The target is a nucleotidyltransferase family protein from Bacteroidota.

Target sequence: MEHRKELTDIIVNDKLMIQTLRIVKNLNLNDCWIGAGFVRNKVWDFLHGQNTIKLTDTDVVFFDQSNISETLEKEIELKLTQTDPKTSWSVKNQARMHLRNNHPRYSNTENAISHWPETATAIAVRLNSKNIVEILAPYGLNDLFDLIVKPTPHFDSALFQKRVNEKQWGKQWGKLKI

Starting minibinder: MSRRRRRLRRQRREMRRLLEGYRRVENGEPPLDPHFAGMTAEQLEYAYGNALRKYLRLLEMSDDEYDYDF

Structure prediction before any mutation:
């Protein structure tokens, strides 16, 4: 996977990202990753020479077919808040998200991520049992590092256009190719 | 009911539960919600602040805006 070393270096040199990844690893959840803006925004900041301080959600995703309740997700969010109360946690079990997003049932976290809106957003990371960074990127890392903003194959192009118009990412990241 | 309106309702409920938990623990009472057991007033205050911020973001969205639920 092209850019794997660059992404890994960005993550290991960021103490806050490593601390966040360690906290989530310690949940010991099945097929559990941190994705979306956590990775994308950090790489976009890096490529623009920026260090954004604005608080955004940290998107924790996992896959557990044995308990698809929202109660489980809220319990995990509260545990994370007890550990790191200053992080804005969002926890979603991908085994139920097809219902929310009107998609076919997902088979695992990678399959769920493959339906995310942008190829640059459809990326997640975790620490494995050896504390090595693992990267989940169904569409690779090239669009992210080339600053290309385009929809995944599974995401409706009209909804993609509406989302990028609302997000106004080009105001913060001027080199993006939208 | 719109997707945005459903998210607002759930977020408002979460905020109210956290605020109640905070007020009880601040007053030296155990929280009624067992999910808050063992949380300090400070932890509940941060959790309420995060829930409030999420609610305000949803409130600023129009009904026509799209926000993907990851």
């Amino acid at each position: 996977m092209e850019h794997r070393k660059e992404l890994t270096d960005i993550i290991v040199n960021d103490k806050l990202m490593i601390q966040t990844l360690r906290i989530v690893k310690n949940l010991n959840l099945n097929d559990c990753w941190i994705g979306a803006g956590f990775v994308r925004n950090k790489v976009w900041d890096f490529l623009h020479g920026q260090n954004t301080i604005k608080l955004t959600d940290t998107d924790v995703v996992f896959f557990d077919q044995s308990n698809i309740s929202e109660t489980l997700e809220k319990e995990i969010e509260l545990k994370l808040t007890q550990t790191d109360p200053k992080t804005s946690w969002s926890v979603k079990n991908q085994a139920r998200m097809h219902l929310r997003n009107n998609h076919p049932r997902y088979s695992n976290t990678e399959n769920a991520i493959s339906h995310w809106p942008e190829t640059a957003t459809a990326i997640a990371v975790r620490l494995n049992s050896k504390n090595i960074v693992e990267i989940l990127a169904p569409y690779g890392l090239n669009d992210l590092f080339d600053l290309i903003v385009k929809p995944t194959p599974h995401f409706d192009s009209a909804l993609f256009q509406k989302r990028v118009n609302e997000k106004q990412w080009g105001k913060q990241w001027g080199k993006l190719k939208i | 009911m719109s997707r945005r309106r459903r998210r607002l309702r759930r977020q408002r409920r979460e905020m109210r539960r956290l605020l109640e938990g905070y007020r009880r623990v601040e007053n030296g009472e155990p929280p009624l919600d067992p999910h808050f057991a063992g949380m300090t007033a400070e932890q509940l205050e941060y959790a309420y602040g995060n829930a409030l911020r999420k609610y305000l973001r949803l409130l600023e969205m129009s009904d026509d805006e799209y926000d993907y639920d990851f």

All structures and outcomes here were computed, and none was confirmed by experiment.

## Trial 1: Position 63

With glutamate in place of the binder's Asp63, the design ranked about the same. Neither acidic side chain made lasting contact with the target from this loop, so the extra length apparently had nothing to reach. The starting design remained the current lead.

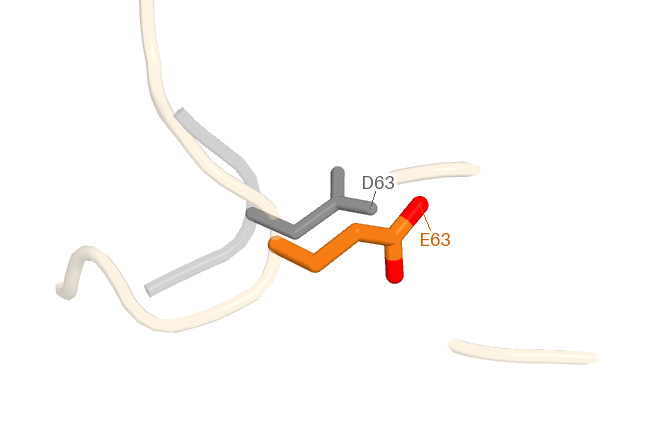
Glutamate in place of Asp63, with the old side chain gray and the new one orange; target residues, blue in these close-ups, are too distant to appear. Throughout, dashed lines are the polar contacts of just the one model drawn; the text counts only contacts that most of the models share.

## Trial 2: Positions 36, 53 and 57

Leucine in place of both Phe36 and Arg53, with tyrosine in place of Arg57, ranked worse. The binder's Phe36 had rested against target Leu78, its Arg53 against target Leu55, and its Arg57 had formed a salt bridge with target Asp57. Losing that charge pair may have mattered, but the variant could not be placed reliably, and no single change could be blamed.

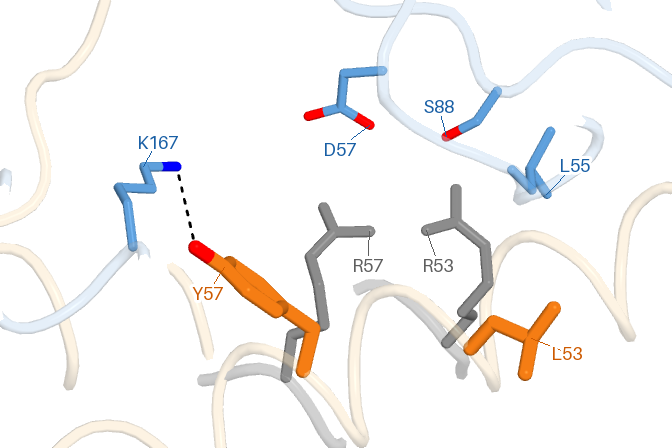
Leucine in place of Arg53 and tyrosine in place of Arg57, with target Leu55, Asp57, Ser88 and Lys167.

## Trial 3: Position 47

Glutamate in place of Ala47, in the binder's second helix, was expected to hurt. The alanine had only grazed target Thr81. A larger, charged group may have fitted poorly there, although the variant's binding mode was too uncertain to confirm it.

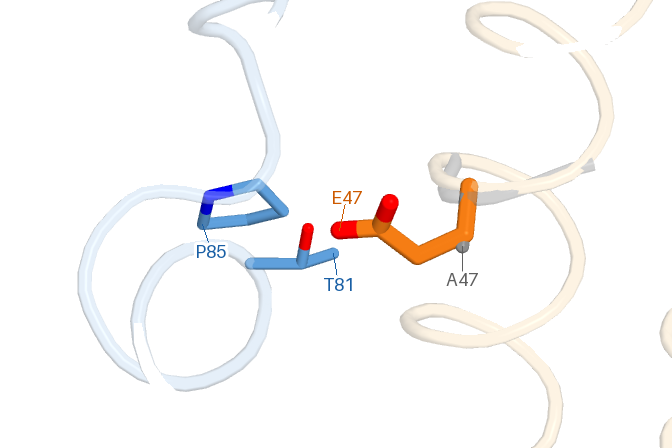
Glutamate in place of Ala47, overlaid on the earlier pose near target Thr81 and Pro85.

## Trial 4: Positions 39, 65 and 66

Proline in place of Met39, glutamine in place of Glu65 and lysine in place of Tyr66 ranked far worse. In the current lead, Met39 lay against target Leu78 and Gln82, while Tyr66 covered target Phe155 and Leu159. Neutralizing Glu65 could have eased repulsion from target Glu166, but any benefit was outweighed. With no dependable pose, the cause stayed unresolved.

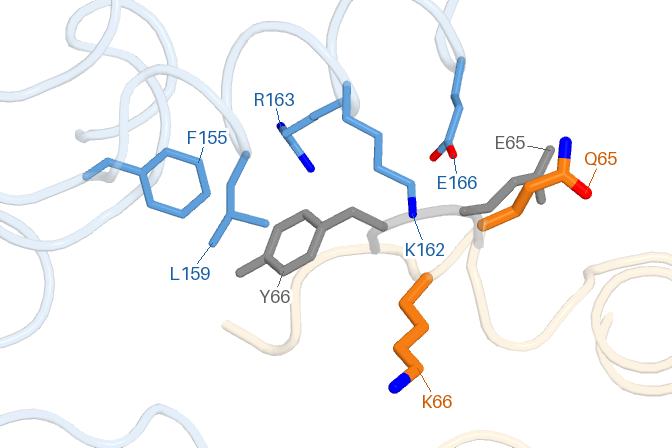
Lysine in place of Tyr66 and glutamine in place of Glu65, near target Phe155, Leu159 and Glu166.

## Trial 5: Positions 36, 50 and 66

A variant with isoleucine in place of Phe36, glutamate in place of Asn50 and tryptophan in place of Tyr66 was predicted to bind worse. Asn50 had hydrogen-bonded to the backbone of target Thr87 and touched Ser88. Glutamate lacks asparagine's hydrogen-bond donor, a possible liability, but both loop aromatics changed too, and the new contacts could not be established.

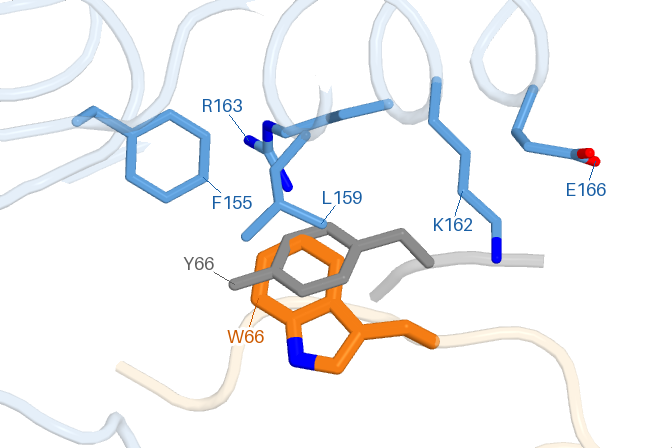
Tryptophan in place of Tyr66, with target Phe155, Leu159, Lys162, Arg163 and Glu166.

## Trial 6: Positions 10, 14, 37 and 66

This trial put leucine in place of Arg10, valine in place of Glu14, glutamate in place of Ala37 and proline in place of Tyr66. It ranked far better and became the current lead.

In the first helix, Arg10 and Glu14 had formed salt bridges with target Glu70 and Lys74, yet each also sat near a target residue of its own charge, Arg100 and Glu77 respectively. Leucine and valine leaned on Glu70 and Lys74 without that conflict, plausibly using the hydrocarbon stems of those side chains. The backbone of Glu37 hydrogen-bonded to target Gln82, which alanine had only brushed, while Pro66 gave up the tyrosine's contacts.

The pose also shifted. The binder's Arg6 took over the salt bridge to Glu70, its Arg7 came against Arg100 despite their matching charges, and its Arg3 lost a hydrogen bond to target Asn101. The credit belonged to the combination.

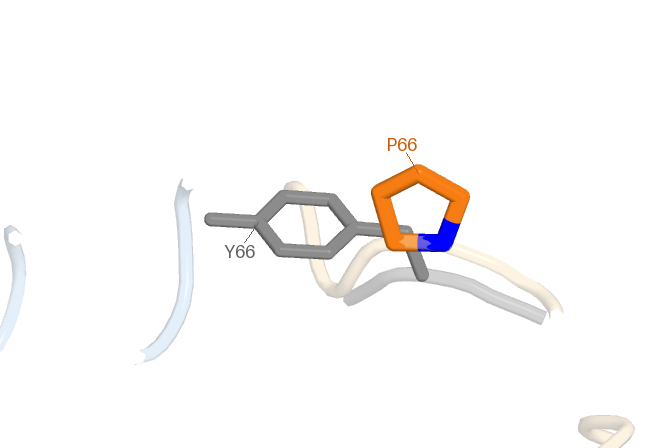
Proline in place of Tyr66, with the old binder overlaid on the new pose and no target residue near enough to draw.

## Trial 7: Positions 17, 43 and 54

Histidine in place of Arg17, valine in place of Gln43 and leucine in place of Lys54 ranked far worse. Arg17 had paired with target Glu75, and Gln43 had touched target Pro85. Lys54 had both bridged to target Glu77 and hydrogen-bonded to the backbone of Trp89. Stripping positive charge from beside this acidic target helix was a plausible cause, though no trustworthy pose emerged.

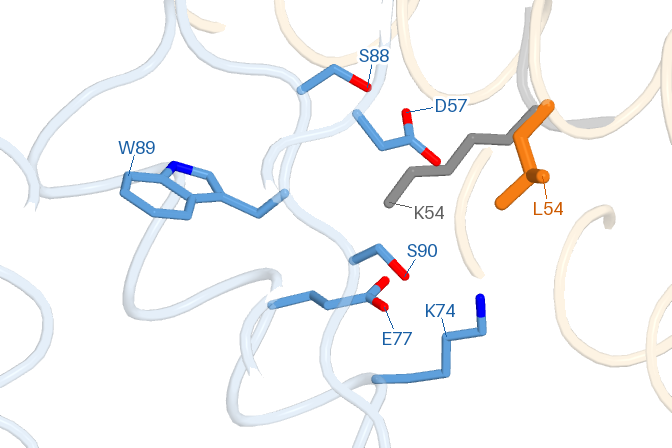
Leucine in place of Lys54, overlaid on the earlier pose near target Lys74, Glu77 and Trp89.

## Trial 8: Position 46

Isoleucine in place of Tyr46 was predicted to bind better and was carried forward. Both side chains lay against target Lys86 from the binder's second helix. The compact aliphatic group may have suited the lysine's stem better, but the contacts did not clearly explain the gain. Elsewhere, the binder's Tyr68 left target Leu159, and its Arg3 approached the similarly charged target Arg100.

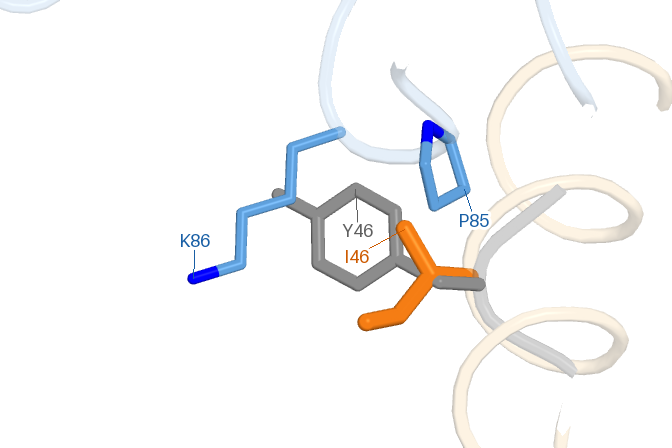
Isoleucine in place of Tyr46, beside target Pro85 and Lys86.

## Trial 9: Position 36

Isoleucine in place of Phe36, this time alone, left the ranking about level and was not kept. It lost the ring's contact with target Leu78 and only skimmed Gln82. The binder's His35 left target Lys79, while the backbone of its Pro34 gained a hydrogen bond to Gln82, perhaps compensating. The ring appeared dispensable in this background.

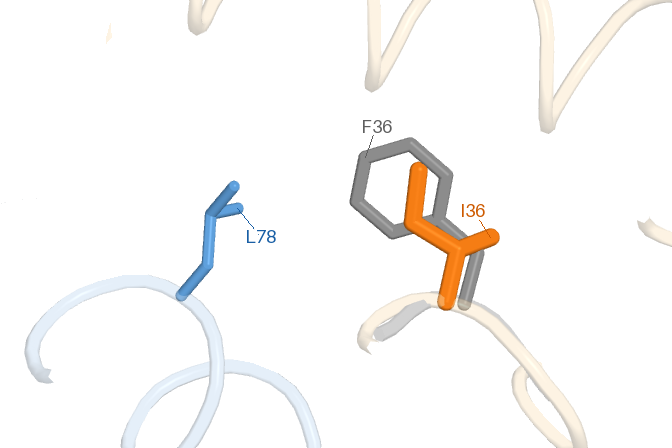
Isoleucine in place of Phe36, with target Leu78.

## Trial 10: Position 6

Lysine in place of Arg6 made no clear difference to the ranking. Although still positive, it lost the first helix's salt bridge to target Glu70 and hardly reached that residue. The binder's Asp67 gained a bridge to target Lys92, while its Ile46 lost contact with target Lys86. The current lead stayed.

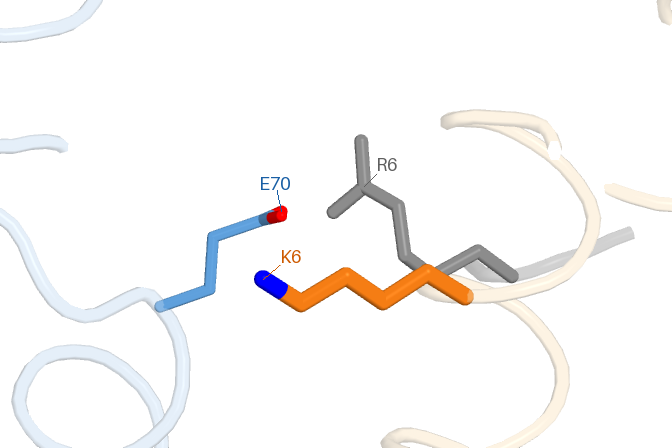
Lysine in place of Arg6, with target Glu70.

## Trial 11: Position 6

With serine in place of Arg6, the design again ranked about the same and was not adopted. The short, neutral side chain also gave up the bridge to target Glu70, with no new contact elsewhere. Together, the two substitutions suggested that this charge pair contributed little.

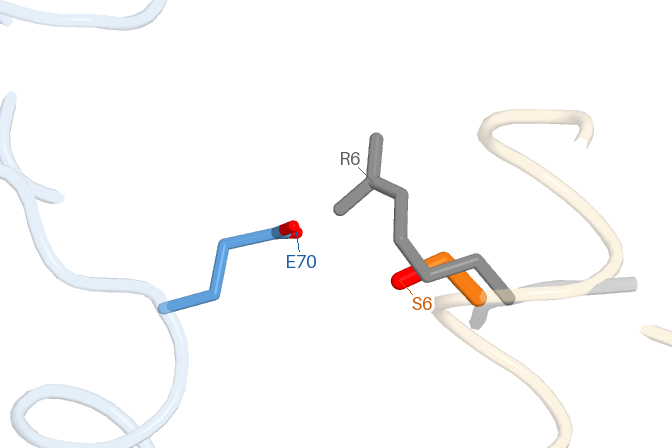
Serine in place of Arg6, with target Glu70.

## Trial 12: Positions 10, 37, 46 and 66

Arginine in place of Leu10, alanine in place of Glu37, valine in place of Ile46 and glutamate in place of Pro66 ranked far worse. Arg10 recovered its salt bridge to target Glu70, but the binder's Gln11 lost a hydrogen bond to target Lys74, and its Arg7 came away from target Arg100. Ala37 and Val46 kept their predecessors' contacts. Proline, which by then touched target Leu159, gave way to a glutamate with no stable partner. Disturbance of the first helix or the tail could have explained the drop.

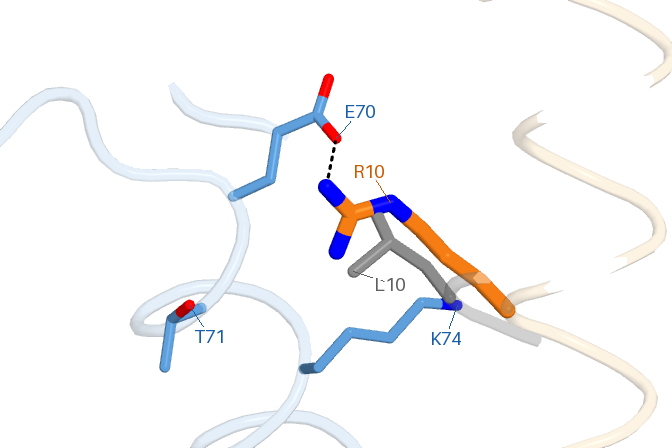
Arginine in place of Leu10, with target Glu70, Thr71 and Lys74.

## Trial 13: Positions 10, 34, 37 and 66

Predicted binding was far worse with arginine in place of Leu10, glutamate in place of Pro34, alanine in place of Glu37 and tyrosine in place of Pro66. Arg10 bridged to target Glu70 at the expense of Arg6, and again sat near target Arg100. Glu34 brought negative charge toward target Glu75, where proline had merely skirted Gln82. Ala37 retained the backbone bond to Gln82, and Tyr66 spread across target Phe155, Leu159 and Lys162. That broader contact did not rescue the design, possibly because of the added repulsions.

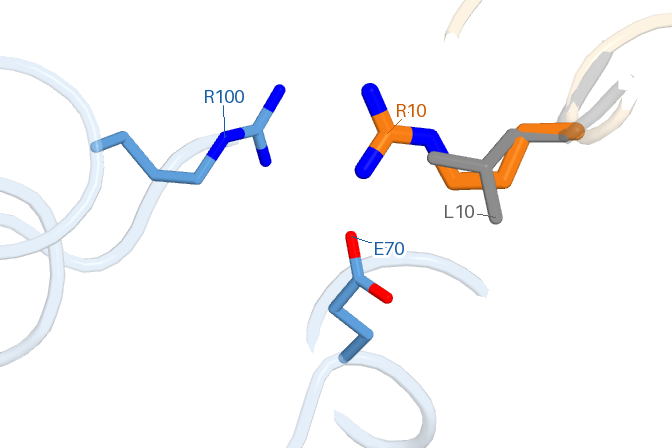
Arginine in place of Leu10, near target Glu70 and Arg100, with the old binder overlaid on the new pose.

## Trial 14: Positions 5, 43 and 61

Glutamate in place of Arg5, asparagine in place of Gln43 and lysine in place of Met61 ranked better, and all were carried forward. Position 5 stayed clear of the target, and Asn43 touched target Pro85 as glutamine had. Unlike the unengaged methionine, Lys61 approached target Arg100, a seemingly unfavorable pairing. These contacts did not account for the improvement.

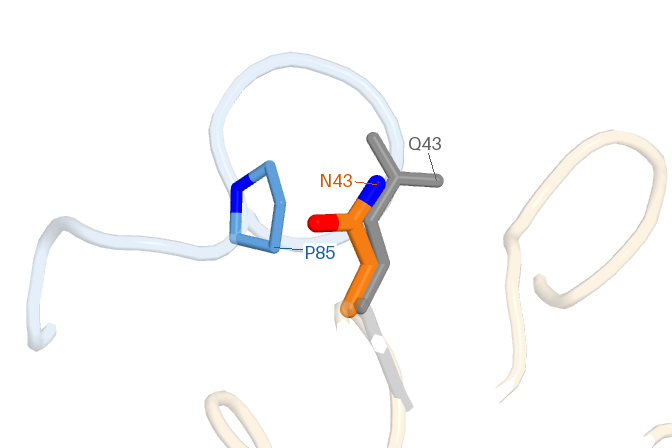
Asparagine in place of Gln43, beside target Pro85.

## Trial 15: Positions 34, 37 and 66

Glycine in place of Pro34, alanine in place of Glu37 and aspartate in place of Pro66 ranked far worse. Gly34 and Ala37 both made backbone hydrogen bonds to target Gln82, while Asp66 lost proline's faint contact with target Leu159. In the binder's tail, Asp67 lost its salt bridge to target Arg100, and Tyr68 traded a hydrogen bond with target Trp116 for one with Asn101. Removing the prolines may have loosened both loops, although the change at position 37 could also have contributed.

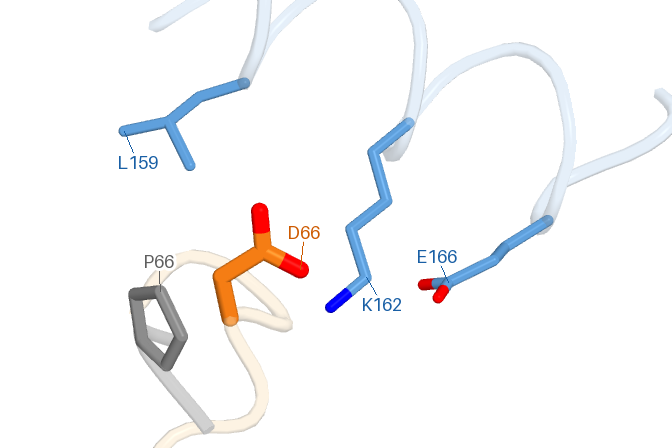
Aspartate in place of Pro66, near target Leu159, Lys162 and Glu166, with the old binder overlaid on the new pose.

## Trial 16: Positions 37, 54 and 70

Together, glutamine in place of Glu37, isoleucine in place of Lys54 and methionine in place of Phe70 were expected to hurt. Gln37 preserved the backbone bond to target Gln82. Met70 occupied the same target pocket as phenylalanine, formed by Ala36, Trp116, Pro117 and Thr121, though neighboring Tyr68 lost its hydrogen bond to Trp116. Ile54 escaped lysine's repulsion from target Lys74 but forfeited the bonds to Glu77 and Trp89. That loss echoed trial 7 and offered a plausible, unisolated explanation.

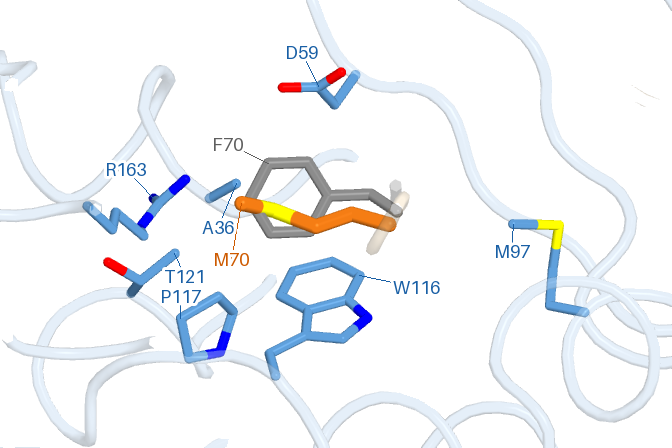
Methionine in place of Phe70, with target Ala36, Trp116, Pro117 and Thr121 among the residues drawn.

## The final design

The design from trial 14 was the best overall, ranking far better than the start with a confidently predicted interface. It carried Glu5, Leu10, Val14, Glu37, Asn43, Ile46, Lys61 and Pro66.

Final sequence: MSRRERRLRLQRRVMRRLLEGYRRVENGEPPLDPHFEGMTAENLEIAYGNALRKYLRLLEKSDDEPDYDF

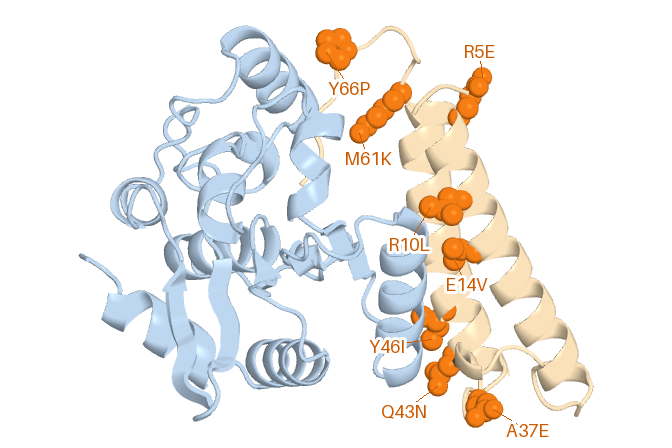
The whole final complex, with the target pale blue, the binder pale orange and side chains that differ from the start as orange spheres.

## What the predictions favored

Along the target helix from Glu70 to Gln82, the predictions favored aliphatic side chains at binder positions 10 and 14, alongside positive ones at 17 and 54 facing target Glu75 and Glu77. Against target Lys86, isoleucine was preferred to tyrosine at binder position 46, the only gain traced to a single change. Glu37 and Pro66 belonged to the largest gain, and every later variant replacing either ranked lower, though always with other changes present.

The binder's tail made extensive contacts. Tyr68 lay against target Trp116, Pro117 and Phe155, Asp69 paired with target Lys92 and Arg100, and Phe70 filled the pocket by target Ala36. This aromatic, acidic, aromatic pattern persisted in every lead, although its residues were never varied singly.

The predictions argued against glutamate at binder position 47 and, less directly, against arginine at 10, aliphatic residues at 54 and acidic ones at 66. Positions 6, 36 and 63 tolerated the single changes tried. An added salt bridge or a broader contact did not by itself ensure a better ranking.